# Substitutions in an antibody Fv against a helix-turn-helix domain protein

The starting design is an antibody Fv modelled against a helix-turn-helix domain protein from Rhodobacterales, where it sits across helices and their adjoining loops.

Target sequence: MDDCSLLTPRQLAAETGWPEKRIRKLISTRSIRFLKNGANFLLPHNAIQEYIARNMVEPSQGNETGDE

Starting design: VH: QVQLVESGGVVVQPGGSLRLSCAASGFTFSDYNMHWVRQAPGKGLEWVSLIRYDGGKKHYSDSVKGRFTISRDNSKNSLYLQMNSLRTEDTALYYCAKDGLPLGVPLYFAAWGQGTLVTVSS VL: QSVLTQPPSASGTPGQRVTISCSGSSASIGGSIVNWYQHLPGTAPKLLIYSNNKRPSGVPDRFSGSKSGTSASLAISGLQSEDEADYYCAALLRLWVSVFGGGTKLTVL

Here is the predicted structure of the unmutated complex.
């Protein structure tokens, strides 16, 4: 299964160019999907894409500031 | 506006080699992962290859691995595909595609060129 | 055989709602983000839906996407003659490896 494509924070950082500290911060705030294995963490290969999709803020269509 | 213009598609014989080019404009090329996608006659779309924004990671579909090499020259805003040991099943329209966001991970194919036709036949 | 399975064809009449399915596995669709592409022959493919259900600017709101379990779906409401095209789902198999479904040829009757 592609679920065997689990990566440590260090491995995922090396593959994607994201800082390892940022990935570990997302784990600590439970903002990203991970597997806790004792003291260690593993992330699915697409965890960062899931995070991006969940946190995308779309621009306003009304061209308004939203204030008075 | 984003523009991607492929070139280099010609008729070649089986076993031959060919290099495709894609000229990019309208975005900061060096920030984005880039892809090649192809479509054989009467078939669907097939992802071929990806290169990371910095050239540091290259990946290939199993159908081309070992025969094709993707590369980029960020100073020239250009993407390349070196195709060796060509086979008749490599006959296709080859598209250059820009990844969606400058976030280091593959997301989606946000912009596409019009393609360049490669024909592999005797 | 594609990792992502789509019906090879679909049809509808103007004004109808048509859905196109994309079936995968826990490894392909269940664990990944699904995108959809429209391909009018003779033109470049066009991003239609990204991140499962989001539309890029310029795509009419009669196009919608959804994902549930190991399946994704593209719905086209108010079908129009210009919607006649090939439609592809796509997903990541692995971090760097993308795959398309086999494609669905939509005919507007």
């Amino acid at each position: 299964m592609d679920d065997c494509s689990l990566l440590t924070p260090r491995q995922l950082a090396a593959e994607t160019g994201w800082p390892e500290k940022r990935i570990r911060k997302l784990i600590s705030t439970r903002s990203i999907r991970f597997l806790k294995n004792g003291a260690n963490f593993l992330l699915p290969h697409n965890a960062i894409q899931e995070y991006i999709a969940r946190n995308m803020v779309e621009p306003s269509q009304g061209n308004e500031t939203g204030d008075e | 506006q984003v523009q991607l213009v492929e070139s280099g598609g010609v008729v070649v014989q089986p076993g031959g080699s060919l290099r495709l080019s894609c000229a990019a404009s309208g975005f900061t090329f060096s920030d984005y992962n880039m892809h090649w996608v192809r479509q054989a006659p009467g078939k669907g779309l097939e992802w071929v290859s990806l290169i990371r924004y910095d050239g540091g990671k290259k990946h290939y579909s199993d159908s081309v691995k070992g025969r094709f090499t993707i590369s980029r020259d960020n100073s020239k805003n250009s993407l390349y595909l070196q195709m060796n040991s060509l086979r008749t099943e490599d006959t296709a329209l080859y598209y250059c595609a820009k990844d969606g966001l400058p976030l280091g991970v593959p997301l989606y194919f946000a912009a596409w060129g019009q393609g360049t036709l490669v024909t592999v036949s005797s | 055989q594609s990792v992502l399975t789509q019906p090879p064809s679909a049809s509808g009449t103007p004004g109808q709602r048509v859905t196109i399915s994309c079936s995968g596995s826990s490894a392909s669709i269940g664990g990944s983000i699904v995108n959809w592409y429209q391909h009018l022959p003779g033109t470049a493919p066009k991003l239609l839906i990204y991140s499962n259900n989001k539309r890029p600017s310029g795509v009419p709101d009669r196009f919608s996407g959804s994902k549930s379990g190991t399946s994704a779906s593209l719905a086209i409401s108010g079908l129009q003659s210009e919607d006649e095209a090939d439609y592809y789902c796509a997903a990541l198999l692995r971090l760097w490896v993308s795959v398309f479904g086999g494609g669905t040829k939509l005919t507007v009757l």

Binder residues are prefixed H: (heavy) or L: (light) and numbered sequentially along each chain; target residues have no prefix. All structures and binding outcomes here are computed predictions, not measurements.

In CDR-H3, H:L103, H:V105 and H:L107 cover a patch formed by T16, I48, Q49 and I52. On one side, H:R52, H:K57, L:L95 and L:W96 gather around E15. On the other, L:K54 rests against M56 and L:Y50 hydrogen-bonds to E58. Each trial builds on, and is compared with, the best design so far, called the reference.

## Trial 1: H:G104->P

H:G104 lies in CDR-H3 and only grazes T16. In the presence of H:G104->P, predicted binding appears diminished. The variant has no reliable pose to inspect. Proline restricts the backbone, so it may prevent a loop shape that glycine allows. The reference stays.

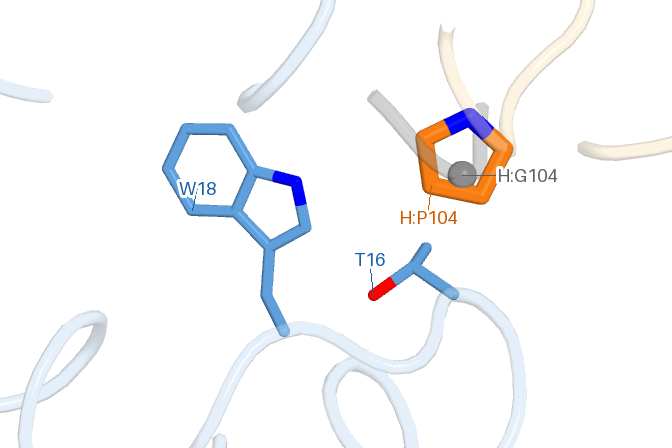
H:G104->P near T16 and W18, with the old side chain gray, the new one orange and target residues blue. In every panel, a dashed line is a polar contact in that particular model; only those that persist from model to model count as bonds in the text.

## Trial 2: L:S51->F

L:S51, in CDR-L2, makes marginal contact with A53. The predicted verdict on L:S51->F is an improved binder, and it becomes the reference.

The phenylalanine lies against I52, A53 and M56, and probably helps by covering a hydrophobic surface that serine is too small and polar to use. Elsewhere, L:R94 gains a hydrogen bond to the D2 backbone, and the L:L95 backbone gains one to H45.

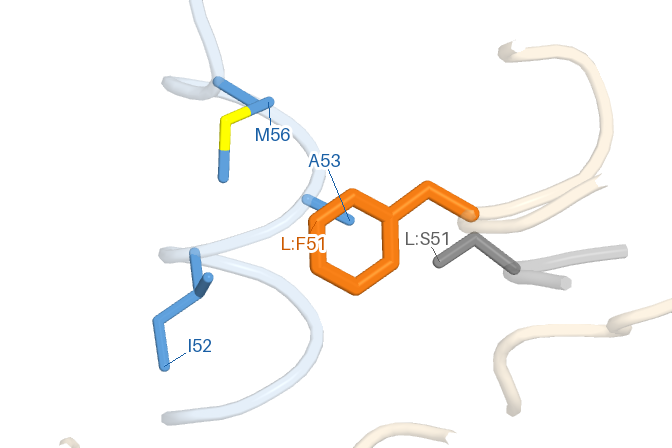
L:S51->F with target residues I52, A53 and M56.

## Trial 3: H:Y53->F and L:S32->D

H:Y53 in CDR-H2 brushes T16 and G17, while L:S32 in CDR-L1 brushes N46. The predicted affinity class for this pair is unaltered, so the reference stays.

H:F53 still skims T16, and L:D32 forms a hydrogen bond to N46. That gain may be offset by the loss of H:L107 packing against I52, L:I33 packing against A53, and the bond from L:R94 to D2.

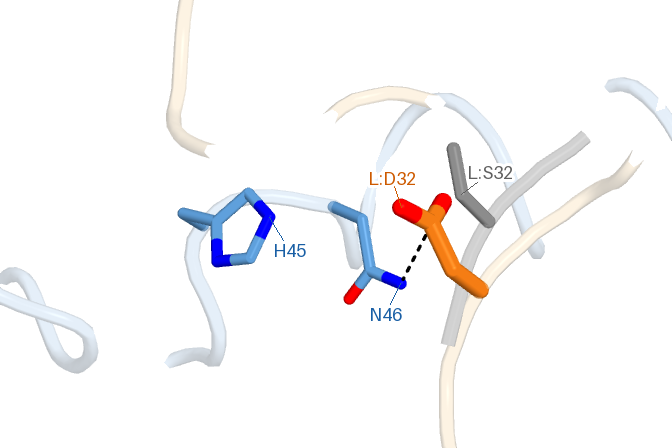
L:S32->D with target residues H45 and N46.

## Trial 4: L:S32->G and L:L93->I

L:S32 has little contact with N46, and L:L93 in CDR-L3 has little with H45. Relative to the reference, the pair is predicted to benefit binding, and both substitutions are carried forward.

The new residues remain peripheral, L:G32 by N46 and L:I93 by D3 and H45, but the pose shifts. The CDR-L1 backbone gains hydrogen bonds from L:A27 to H45 and N46 and from L:G31 to R33, while H:R52 loses its bond to A14 and some packing against I52 and A53 goes. Glycine may let CDR-L1 settle closer, although neither substitution is tested alone.

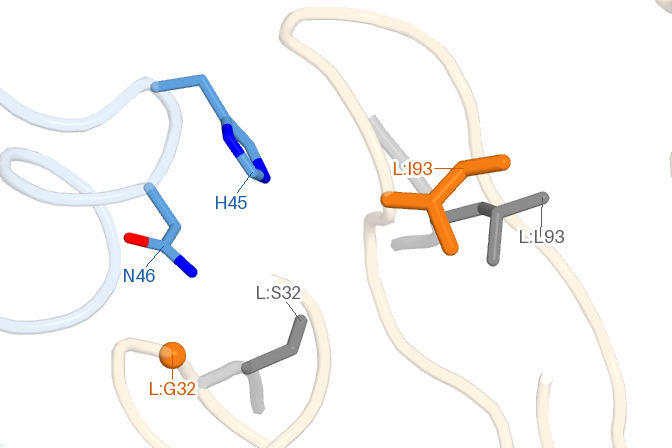
L:L93->I and L:S32->G beside target residues H45 and N46.

## Trial 5: H:K57->L, H:L101->F and L:Y50->W

H:K57 in CDR-H2 lies against E15 and forms a salt bridge with it. H:L101 in CDR-H3 grazes I52, M56 and E68, and the framework residue L:Y50 hydrogen-bonds to E58. Modelled binding strength for the variant seems far lower than for the reference, which is kept.

No dependable pose emerges. Leucine removes a charge and tryptophan removes a hydroxyl while adding bulk, but their effects cannot be separated from that of H:F101.

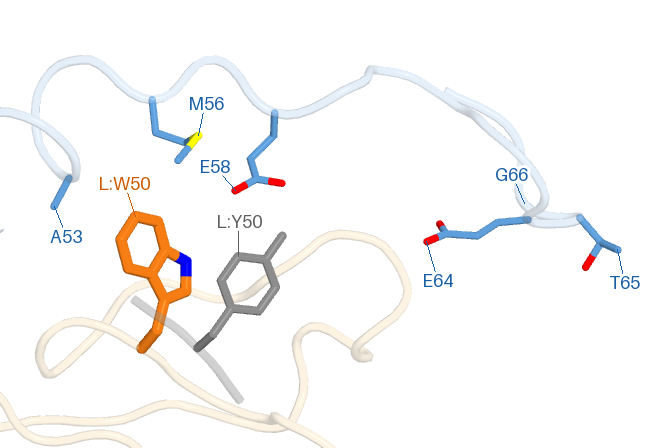
L:Y50->W with nearby target residues, including A53, M56 and E58.

## Trial 6: H:L101->F, L:G32->K and L:R94->N

All the old residues touch the target lightly: H:L101 at I52, M56 and E68, L:G32 at N46, and L:R94 in CDR-L3 at S5 and H45. The predicted affinity of this variant trails far behind that of the reference, so it is dropped.

The pose is too uncertain for contacts to explain why. Larger side chains at H:101 or L:32 could crowd the loops. H:L101->F is shared with trial 5, but appears alone in neither.

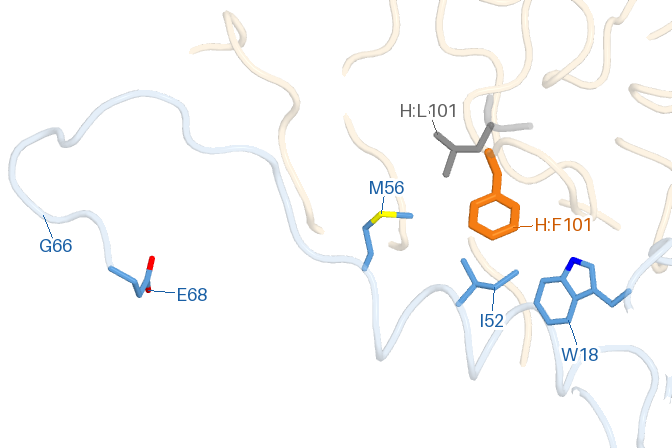
H:L101->F with target residues including W18, I52 and M56.

## Trial 7: H:G100->Q, L:Y50->I and L:R55->K

H:G100 in CDR-H3 skims D67 and E68, L:Y50 bonds to E58, and L:R55 in CDR-L2 has no consistent target contact. With these substitutions, computed binding appears greatly diminished, and the reference stands.

The variant cannot be placed reliably. Isoleucine cannot supply the side-chain bond to E58, and glutamine may distort CDR-H3; either could contribute.

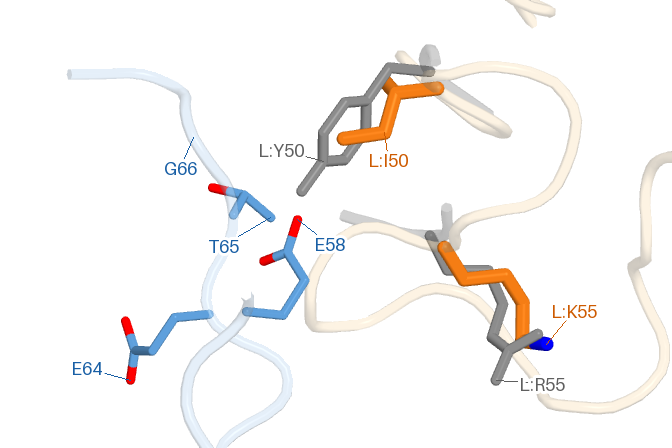
L:Y50->I and L:R55->K, laid onto the earlier design's pose, near E58, E64, T65 and G66.

## Trial 8: H:K98->Y and H:G100->N

Near the start of CDR-H3, H:K98 brushes D67 and H:G100 brushes D67 and E68. The computed verdict is a severely impaired binder, and neither substitution is kept.

There is no trustworthy pose. Since the old contacts are so slight, these residues may matter more for shaping the loop than for touching the target.

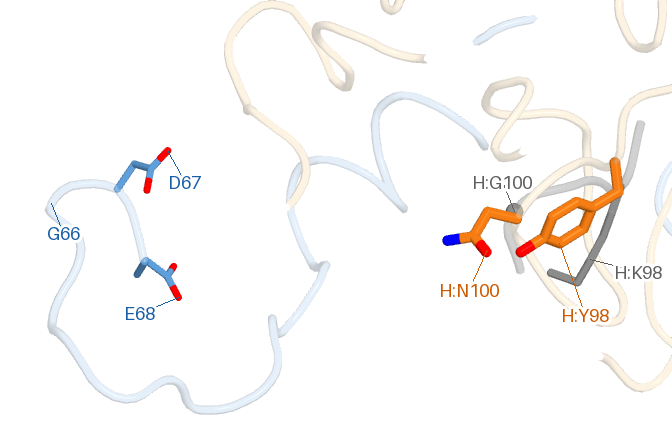
H:G100->N and H:K98->Y with target residues G66, D67 and E68.

## Trial 9: L:I33->N

L:I33 in CDR-L1 rests against Q49. Predicted affinity for L:I33->N is classed as essentially unaltered, and the reference keeps isoleucine.

Asparagine hydrogen-bonds to the Q49 backbone, and L:L95 gains packing against T16. A polar contact apparently replaces a nonpolar one at about equal value.

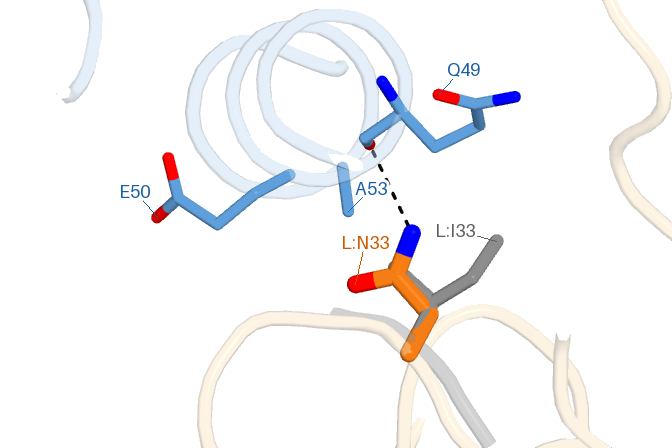
L:I33->N with target residues Q49, E50 and A53.

## Trial 10: L:P56->N, L:L95->V and L:W96->S

L:P56 in CDR-L2 grazes N63. In CDR-L3, L:L95 contacts L12, E15 and H45, while L:W96 both lies against E15 and hydrogen-bonds to it. The combination is expected to be strongly beneficial for binding, and it becomes the reference.

The pose shifts. L:V95 sits against L7 and E15, L:S96 keeps a hydrogen bond to E15, and L:N56 has no lasting contact. H:H59 now packs against and bonds to E15, and H:R52 regains the A14 backbone. The H:K57 salt bridge and the L:G31 bond to N46 are lost. Smaller CDR-L3 side chains plausibly let E15 settle between the two chains, though no single substitution can be credited.

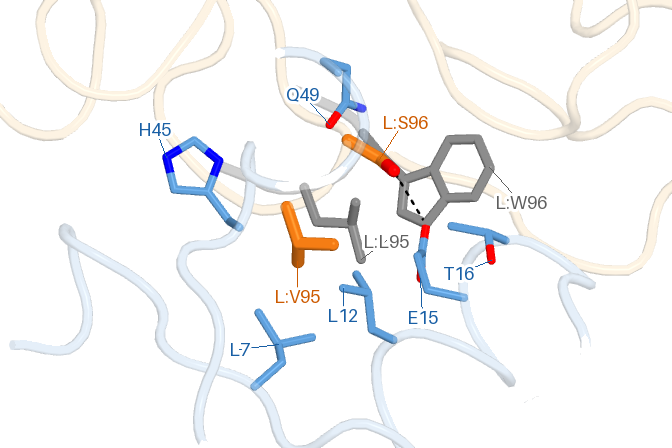
L:L95->V and L:W96->S with target residues including L7, L12, E15 and H45.

## Trial 11: H:L101->M, H:V105->M and L:S96->P

H:L101 now skims only M56, H:V105 fits against T16 and I48, and L:S96 bonds to E15. Predicted binding strength seems much lower than for the reference, which is retained.

No reliable pose is found. Proline lacks serine's hydroxyl, and methionine may be too long for the space H:V105 fills, but the cause is unresolved.

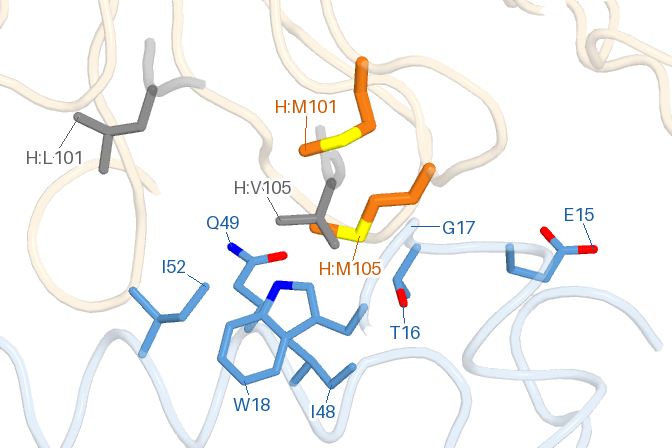
H:V105->M and H:L101->M near target residues including T16, W18, I48 and I52.

## Trial 12: H:R52->K and L:R94->L

H:R52 in CDR-H2 hydrogen-bonds to the backbone of A14 and E15, and the L:R94 backbone bonds to H45. The modelled affinity conferred by this pair falls far short of the reference, and both are discarded.

L:L94 preserves the H45 bond, whereas H:K52 moves to the T16 backbone. E15 also loses its packing with H:K57 and H:H59 and its bond to L:S96. This suggests that lysine cannot reproduce the bonding geometry of arginine's guanidinium group, although L:R94->L may contribute.

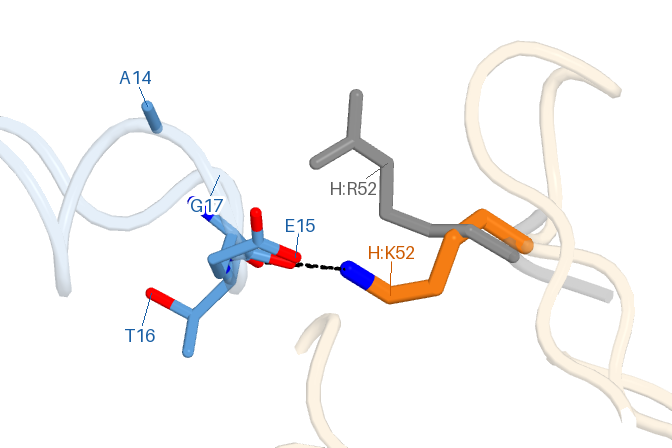
H:R52->K with target residues A14, E15, T16 and G17.

## Trial 13: L:Y50->H

L:Y50 hydrogen-bonds to E58 from the framework. In the presence of L:Y50->H, predicted binding appears sharply diminished, so tyrosine stays.

Histidine makes no stable target contact, probably because it is too short to reach E58. H:L103 loses its contacts with W18 and I52, and H:H59 its packing against E15, although the H:K57 salt bridge returns. The tyrosine seems to steady the wider interface, a reading consistent with the tryptophan and isoleucine variants in trials 5 and 7.

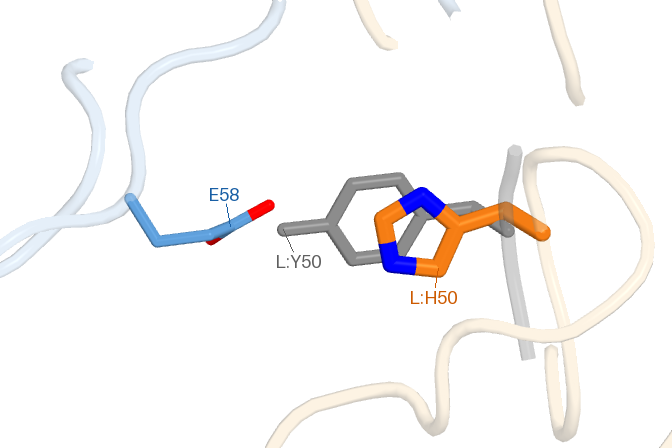
L:Y50->H with target residue E58.

## Trial 14: L:I93->R

L:I93 bonds to H45 through its backbone. The predicted verdict on L:I93->R is a roughly equivalent binder, leaving the reference unchanged.

Arginine only brushes M1, D3 and H45, and the backbone bonds from L:93 and L:94 to H45 both disappear. Those bonds may add little; the contacts show nothing that clearly compensates.

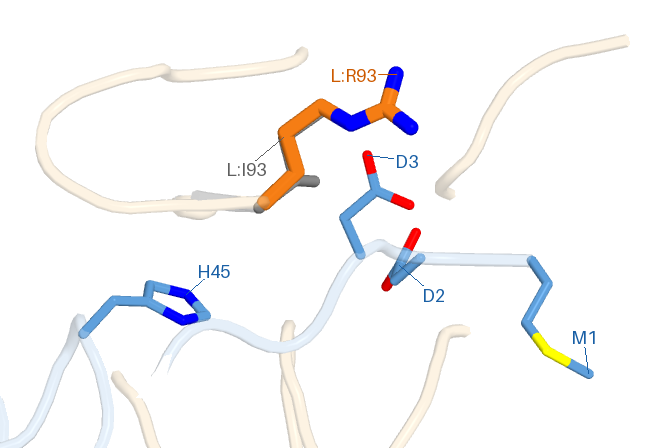
L:I93->R with target residues M1, D2, D3 and H45.

## Trial 15: L:G32->Y, L:F51->S and L:K54->R

L:G32 grazes N46, L:F51 covers I52, A53 and M56, and L:K54 in CDR-L2 lies against M56 and E58. The predicted affinity class is heavily compromised, and the reference stays.

L:Y32 packs against H45, while L:S51 retains only A53. L:R54 contacts M56, bonds to the A53 backbone and forms a salt bridge with E58. The H:K57 salt bridge returns, and the backbones of L:G31 and L:L92 bond to N46 and H45, respectively. However, H:L103 loses W18 and I52, and H:H59 no longer packs against E15. Lost packing probably outweighs the added polar contacts, which agrees with trial 2, though the substitutions are not separated here.

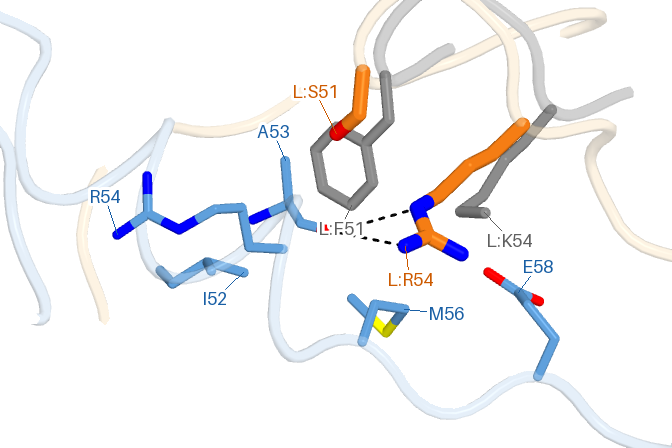
L:K54->R and L:F51->S with target residues including I52, A53, M56 and E58.

## The final design and what the target wants

The best design is the trial 10 variant, predicted to bind far better than the start, with a confidently modelled interface. It carries L:S32->G, L:S51->F, L:P56->N, L:L93->I, L:L95->V and L:W96->S.

Final design: VH: QVQLVESGGVVVQPGGSLRLSCAASGFTFSDYNMHWVRQAPGKGLEWVSLIRYDGGKKHYSDSVKGRFTISRDNSKNSLYLQMNSLRTEDTALYYCAKDGLPLGVPLYFAAWGQGTLVTVSS VL: QSVLTQPPSASGTPGQRVTISCSGSSASIGGGIVNWYQHLPGTAPKLLIYFNNKRNSGVPDRFSGSKSGTSASLAISGLQSEDEADYYCAALIRVSVSVFGGGTKLTVL

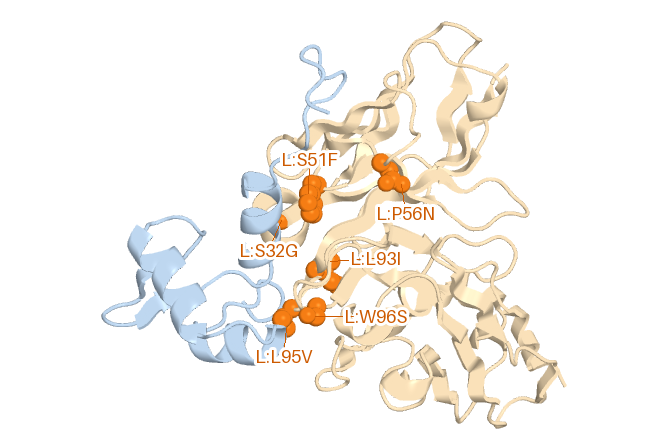
The final complex, with the target pale blue, the binder pale orange and side chains that differ from the start as orange spheres.

The predictions favor hydrophobic cover over the target's helices: phenylalanine at L:51 against I52, A53 and M56, alongside the aliphatic H:L103, H:V105 and H:L107. They also favor tyrosine at L:50 to reach E58. Single substitutions directly support the choices at L:50 and L:51.

Around E15, the favored arrangement has arginine at H:52 bonding to the target backbone, H:K57 and H:H59 against the glutamate, and the smaller valine and serine at L:95 and L:96. Glycine at L:32 accompanies CDR-L1 backbone bonds to R33, H45 and N46. These preferences rest on combined substitutions. L:33 tolerates asparagine, and L:93 arginine.

The predictions argue against proline at H:104 and, less directly, against replacing H:K98, H:G100, H:L101 or H:V105. They also disfavor gaining salt bridges or hydrogen bonds at the expense of packing around I52 and E15.